# Side-chain recognition on a Bacillus phage head-tail adapter protein

An arginine projects from a loop of the Bacillus phage head-tail adapter protein, beside a patch of leucine, valine and tyrosine side chains. A 70-residue minibinder covers this site with two helices. All structures and binding effects described here are computational predictions, with no experimental measurement behind them.

Target sequence: MRYDEKVEYLAIEYVTNEMNDKIPIEKPIGVFDSLLTPFSLQETQVYGASYTKTNVKVLCRDPQSFNARILKVENQKYEILEKRDYKKVFLFICKKVVGKNVNSN

Starting binder: QHEEEELERVTLVAALRDALTFLRVLARRIRRMIREGAGIDSEEFRQLMKKYRKLAELVADLMEAIANNQ

The arginine is target R61, which meets binder helix 2. Helix 1 runs from the target's short helix, around Y47, across its strands to its N-terminus. Mutations are always in the binder, and each mutant is compared with the parent sequence, the best design up to that point.

## Helix 1 and the target's tyrosines

Binder E4 has no lasting contact with the target. With E4→Q, the binder likely ranks above the starting sequence, and this mutant becomes the parent. Q4 only grazes target R84, while binder E8 gains a hydrogen bond to target Y86 and binder L62 leaves target L59. Removing a charge may help neighbouring E8 settle, though that link is an inference.

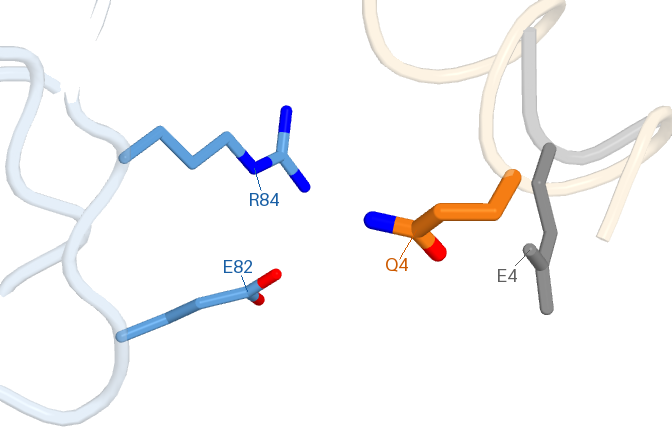
E4→Q near target E82 and R84, with the old side chain gray, the new one orange and target residues blue. Throughout, dashed lines are the polar contacts of just the one model drawn; the text follows the consensus of the predictions, so the two can differ.

Consider L7→M + D18→T. Binder L7 rests against target V46 and Y47, and D18 hydrogen-bonds to target T37. Relative to the parent sequence, predicted affinity is lowered. Both replacements keep those interactions, and binder L62 regains target L59, so the contacts do not explain the decline.

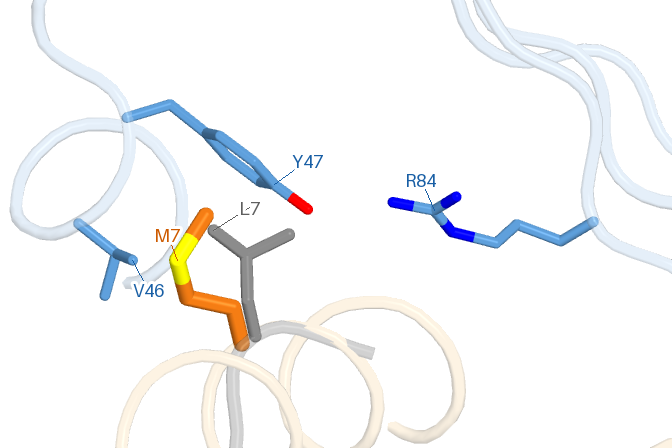
L7→M beside target V46, Y47 and R84.

L12→W + K51→R alters a leucine lying against target Y86 and a lysine that forms a salt bridge with target D4. The mutant is predicted to associate far less readily than the parent. R51 keeps the bridge, and W12 spreads over target R84, Y86, V89 and L91. However, the hydrogen bonds from binder E8 and D18 disappear, as does the contact of binder L55 with target Y3. The bulky indole may shift the binder, although its effect is not isolated.

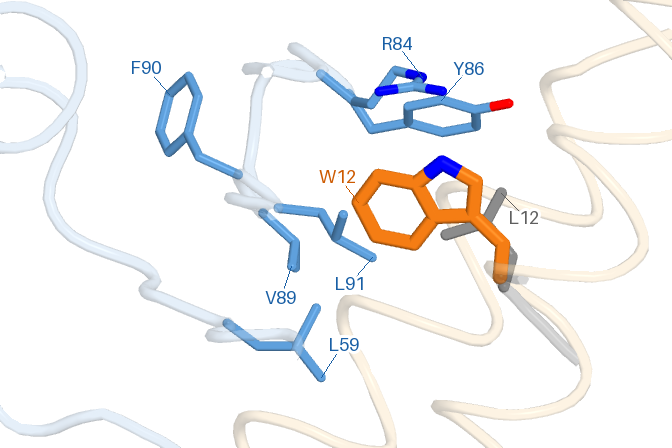
L12→W among target L59, R84, Y86, V89 and L91.

L7→V + V10→A shortens the side chains facing target V46 and Y47 (position 7) and target E43 (position 10). The binder likely ranks below the parent. V7 retains its partners, but A10 scarcely reaches E43, and the bond between binder E8 and target Y86 is lost. Thinner packing against the target helix is a plausible cause.

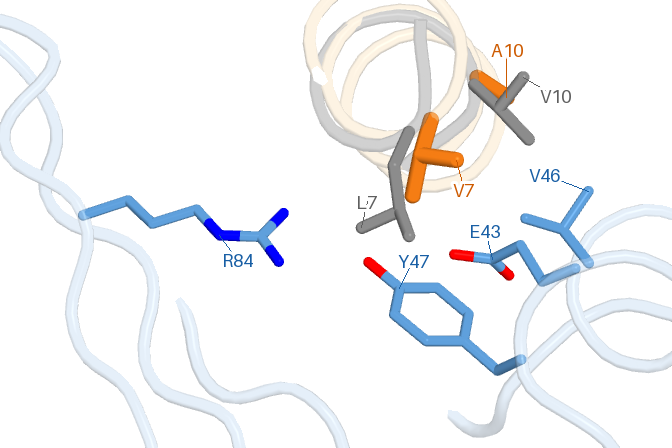
L7→V + V10→A facing target E43, V46 and Y47.

## The arginine loop and the central strands

Consider E57→Y + D61→E. Both original carboxylates form salt bridges with target R61, and binder D61 also touches target K88 and V89. Predicted affinity falls below that of the parent. Y57 still contacts the arginine without pairing with its charge, while E61 keeps its bridge. Binder E8 loses its bond to target Y86, and binder E64 no longer rests on target K88. Either the added ring or the longer acid could disturb the fit.

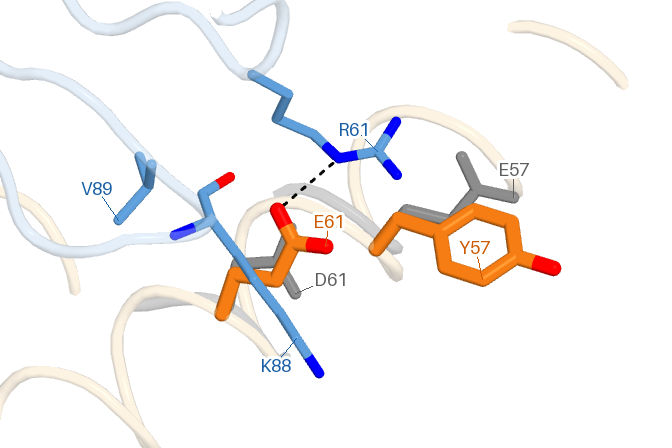
E57→Y + D61→E around target R61, K88 and V89.

A15→W + D18→V replaces a small residue seated on target L59 and the aspartate bonded to target T37. The mutant is expected to associate far less readily, and no reliable bound arrangement emerges. Tryptophan may not fit where a methyl group meets the strand, and valine cannot supply the side-chain hydrogen bond, but the two effects cannot be separated.

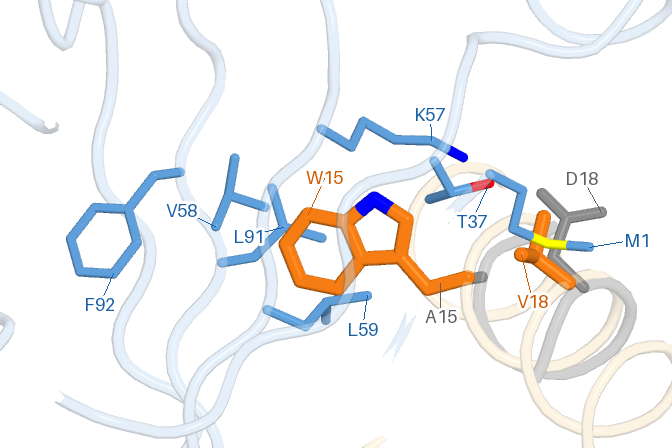
A15→W + D18→V, overlaid on the parent's pose, near target M1, T37, K57, L59 and L91.

Binder D61 pairs with target R61 and lies against target K88 and V89. With D61→Q alone, the binder likely ranks far below the parent. Glutamine still touches K88 and V89, but the salt bridge is gone. Binder E64 also loses its packing with K88, although binder L62 regains target L59. Between two basic target residues, a negative charge appears to matter a great deal.

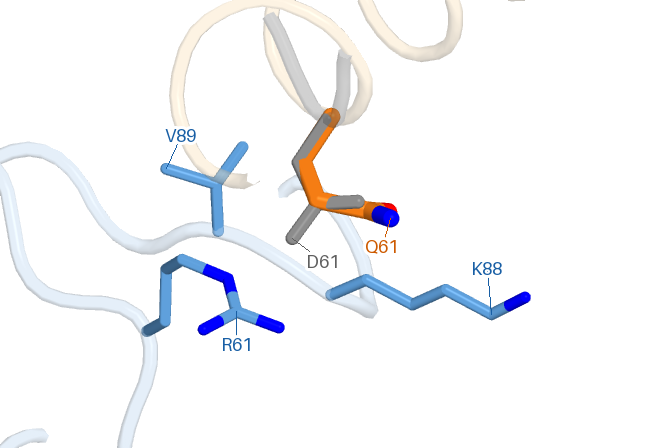
D61→Q beside target R61, K88 and V89.

Consider F22→M + L62→F, at residues that touch target Y3 and V89, respectively. Predicted affinity is sharply lowered. M22 moves to target M1, and F62 to target L59. Meanwhile binder A15 loses L59 and binder D61 loses V89. The new ring may crowd the centre of the interface, though this pair alone cannot establish that.

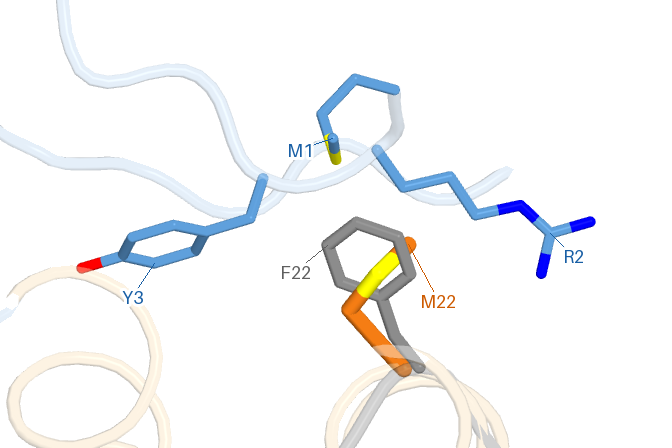
F22→M near target M1, R2 and Y3.

## Helix 1 from Y86 to the target helix

L12→S puts a small hydroxyl side chain in place of the leucine against target Y86. This mutant is predicted to associate far less readily, and it has no dependable placement on the target. The single mutation suggests that nonpolar contact with the tyrosine is important. Since the tryptophan mutant also fares poorly, the position probably calls for moderate bulk.

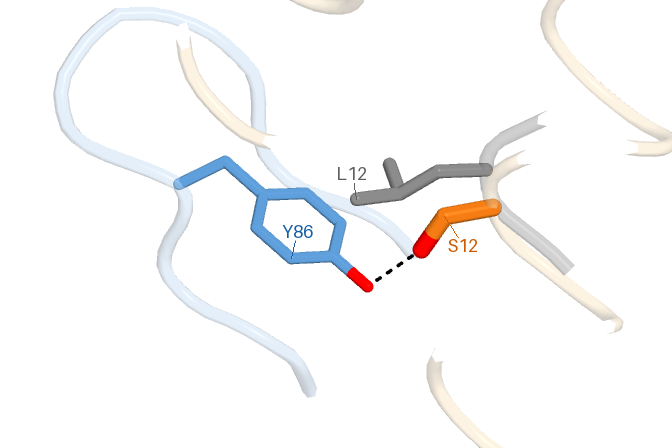
L12→S next to target Y86.

Binder L7 contacts target V46 and Y47, while T11 hydrogen-bonds to Y47 and touches target L91. With L7→I + T11→S, the binder likely ranks alongside the parent, which is retained. I7 keeps its partners and adds target E43, which binder A14 gives up. S11 bonds instead to E43 and makes a backbone hydrogen bond with target K57. The new polar contacts may compensate for the old ones.

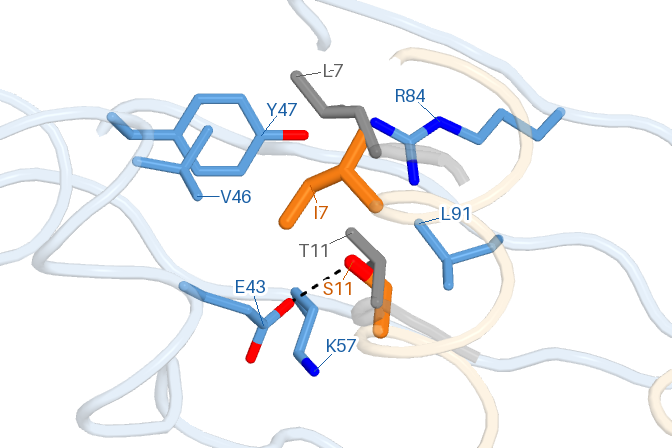
L7→I + T11→S among target E43, V46, Y47, K57 and L91.

## Helix 2 between D33 and R61

Consider K54→F + E57→A. Binder K54 touches target Y3 and forms a salt bridge with target D33, but sits near the like charge of target K6. Binder E57 pairs with target R61. Predicted affinity is raised, and this mutant, which also carries Q4, becomes the parent sequence.

F54 lies against target D33, S34 and R61, and A57 still touches the arginine. Two salt bridges are surrendered, but exposed ion pairs often contribute little because water competes for them. Aromatic packing on R61 and relief of the repulsion from K6 may outweigh them, though neither mutation is tested alone.

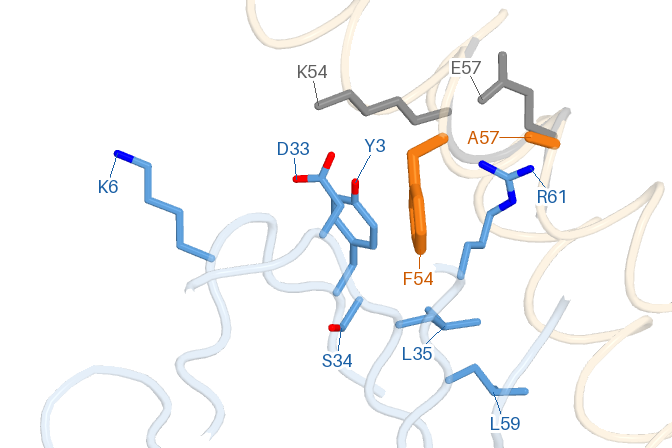
K54→F + E57→A among target Y3, K6, D33, S34 and R61.

## Helix 1 across the strands and the target's N-terminus

L7→I + D18→I alters the leucine against target V46 and Y47 and the aspartate that, in this parent, simply rests on target T37. The mutant is expected to associate far less readily, and its position on the target is unresolved. Because I7 was tolerated alongside S11, suspicion falls mainly on I18.

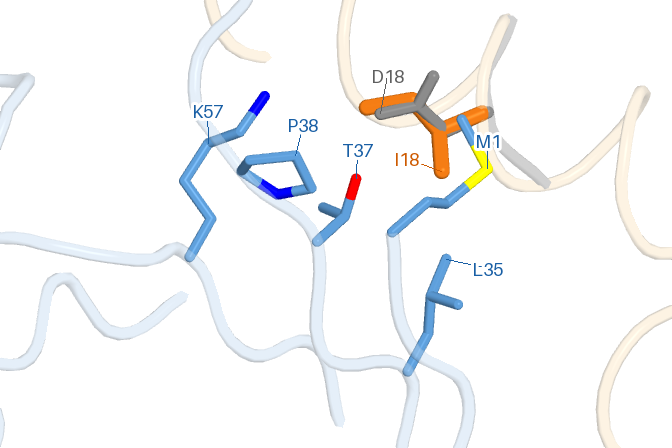
D18→I, overlaid on the parent's pose, near target M1, L35, T37, P38 and K57.

D18→I + Y52→F combines the same change opposite target T37 with one at a tyrosine that has no persistent target contact. The binder likely ranks below the parent. I18 still touches T37 and F52 stays out of the interface, but binder A15 loses target L59. Threonine, valine and isoleucine at position 18 all remove a charge and add a β-branch, which helices accommodate poorly. Either feature could contribute, though each mutant carries a second change.

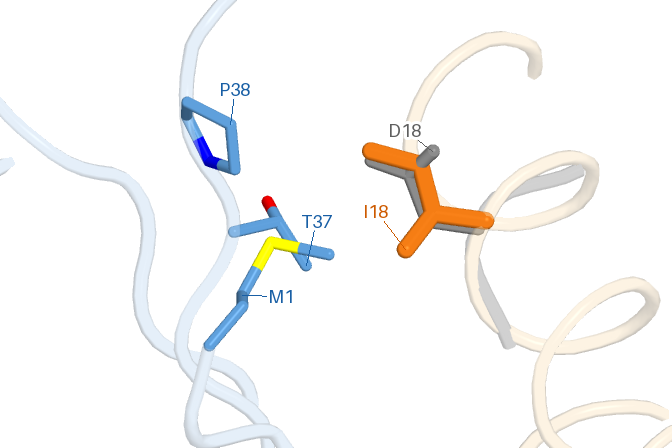
D18→I beside target M1, T37 and P38.

Consider F22→S, which removes a ring now lying against target M1 and L35. Predicted affinity is essentially unchanged, and the parent stays. Serine touches target Y3 instead. The ring's contacts at this edge of the site apparently add little.

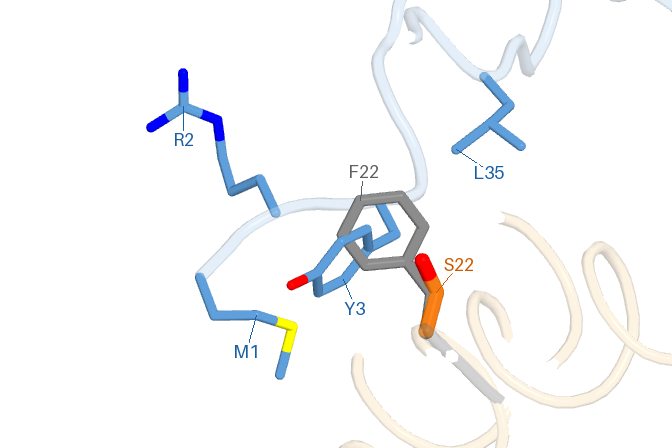
F22→S near target M1, R2, Y3 and L35.

F22→M offers a flexible chain in place of the same ring on target M1 and L35. The mutant is predicted to associate about as readily as the parent. M22 keeps L35 and reaches target R2 and Y3. This tolerance points to L62→F as the likelier cause of the earlier large decline, with the caveat that the parent has since changed.

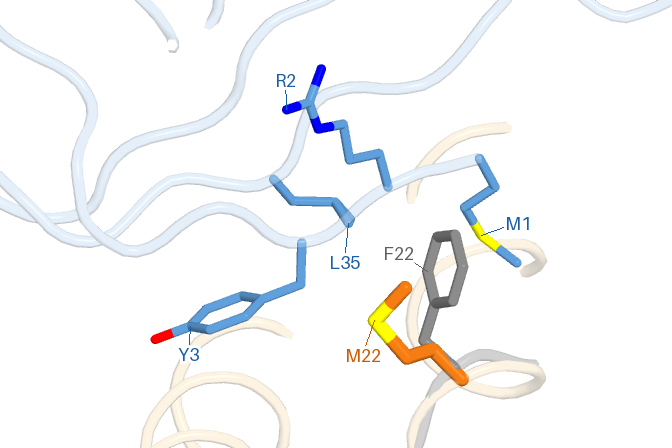
F22→M facing target M1, R2, Y3 and L35.

Binder A15 sits on target L59. With A15→S, the binder likely ranks level with the parent. Serine preserves that contact and adds a hydrogen bond to target K57, perhaps gaining only enough to pay for taking its hydroxyl out of water. Set beside the tryptophan mutant, this suggests that small size matters most here.

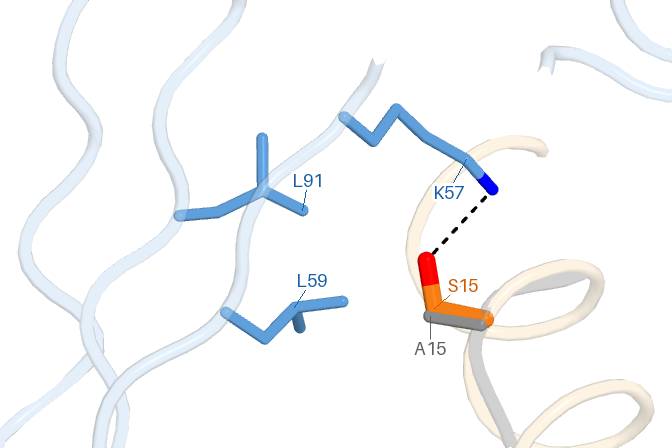
A15→S beside target K57, L59 and L91.

## The two ends of the helix 1 footprint

Consider L7→I alone, at the contact with target V46 and Y47. Predicted affinity is neither raised nor lowered. Isoleucine keeps both partners, although binder F22 loses target M1. The two isomers appear interchangeable, which further implicates I18 in the L7→I + D18→I result.

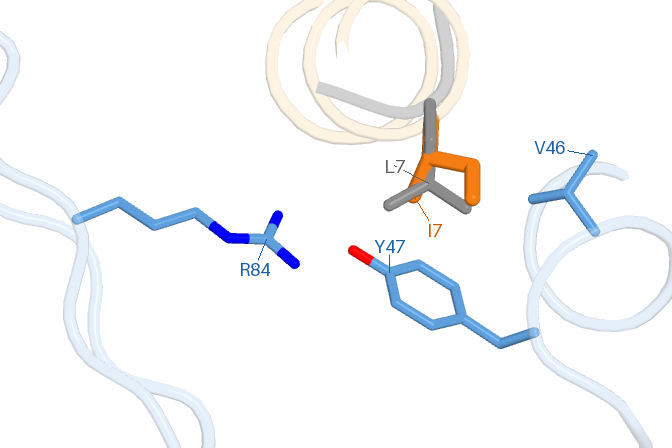
L7→I against target V46 and Y47, with R84 also drawn.

F22→Y adds a hydroxyl to the ring that contacts target M1 and L35. The mutant is expected to associate as readily as the parent, and is not carried forward. Tyrosine keeps both contacts without forming a new hydrogen bond, consistent with a permissive edge position.

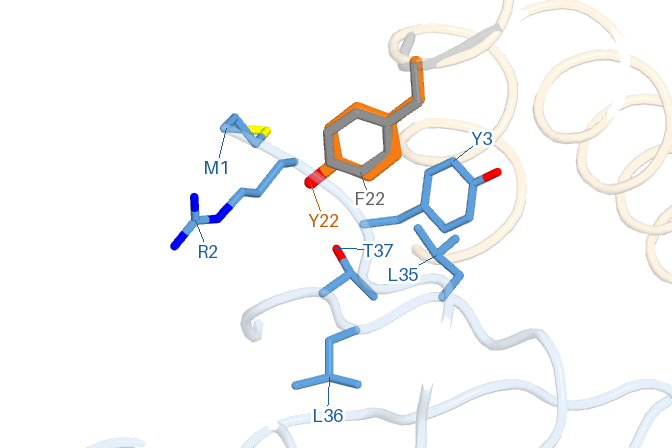
F22→Y near target M1, Y3, L35 and T37.

## The interface as a whole

The best design carries E4→Q + K54→F + E57→A. It is predicted to bind better than the starting sequence, with a confidently modelled interface.

Final binder: QHEQEELERVTLVAALRDALTFLRVLARRIRRMIREGAGIDSEEFRQLMKKYRFLAALVADLMEAIANNQ

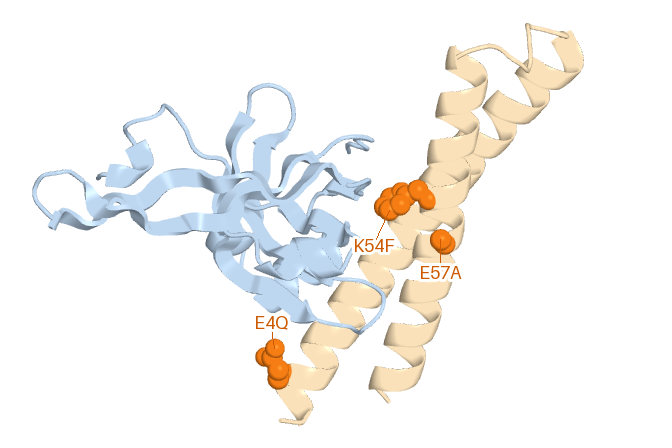
The final complex, with the target pale blue, the binder pale orange and side chains that differ from the start as orange spheres.

On helix 2, the predictions favor an acid at binder position 61, preferably aspartate, to pair with target R61. Phenylalanine at 54 together with alanine at 57 suits the same arginine better than the original charged pair. Binder L58 and L62 cover the nonpolar centre around target L59 and V89, and E64 pairs with target K88, although 58 and 64 are never varied.

On helix 1, they favor glutamine over glutamate at 4, leucine at 12 against target Y86, and leucine or isoleucine at 7 against target V46 and Y47. Position 11 accepts a small hydroxyl side chain, 15 suits alanine or serine over target L59, and 18 is best left as aspartate opposite target T37. Position 22 takes small, flexible or aromatic residues alike.

The clearest things to avoid are a neutral amide at 61 and serine at 12. Paired mutations also argue, less directly, against large rings at 12, 15 and 62, β-branched residues at 18, and shortening 7 and 10 together.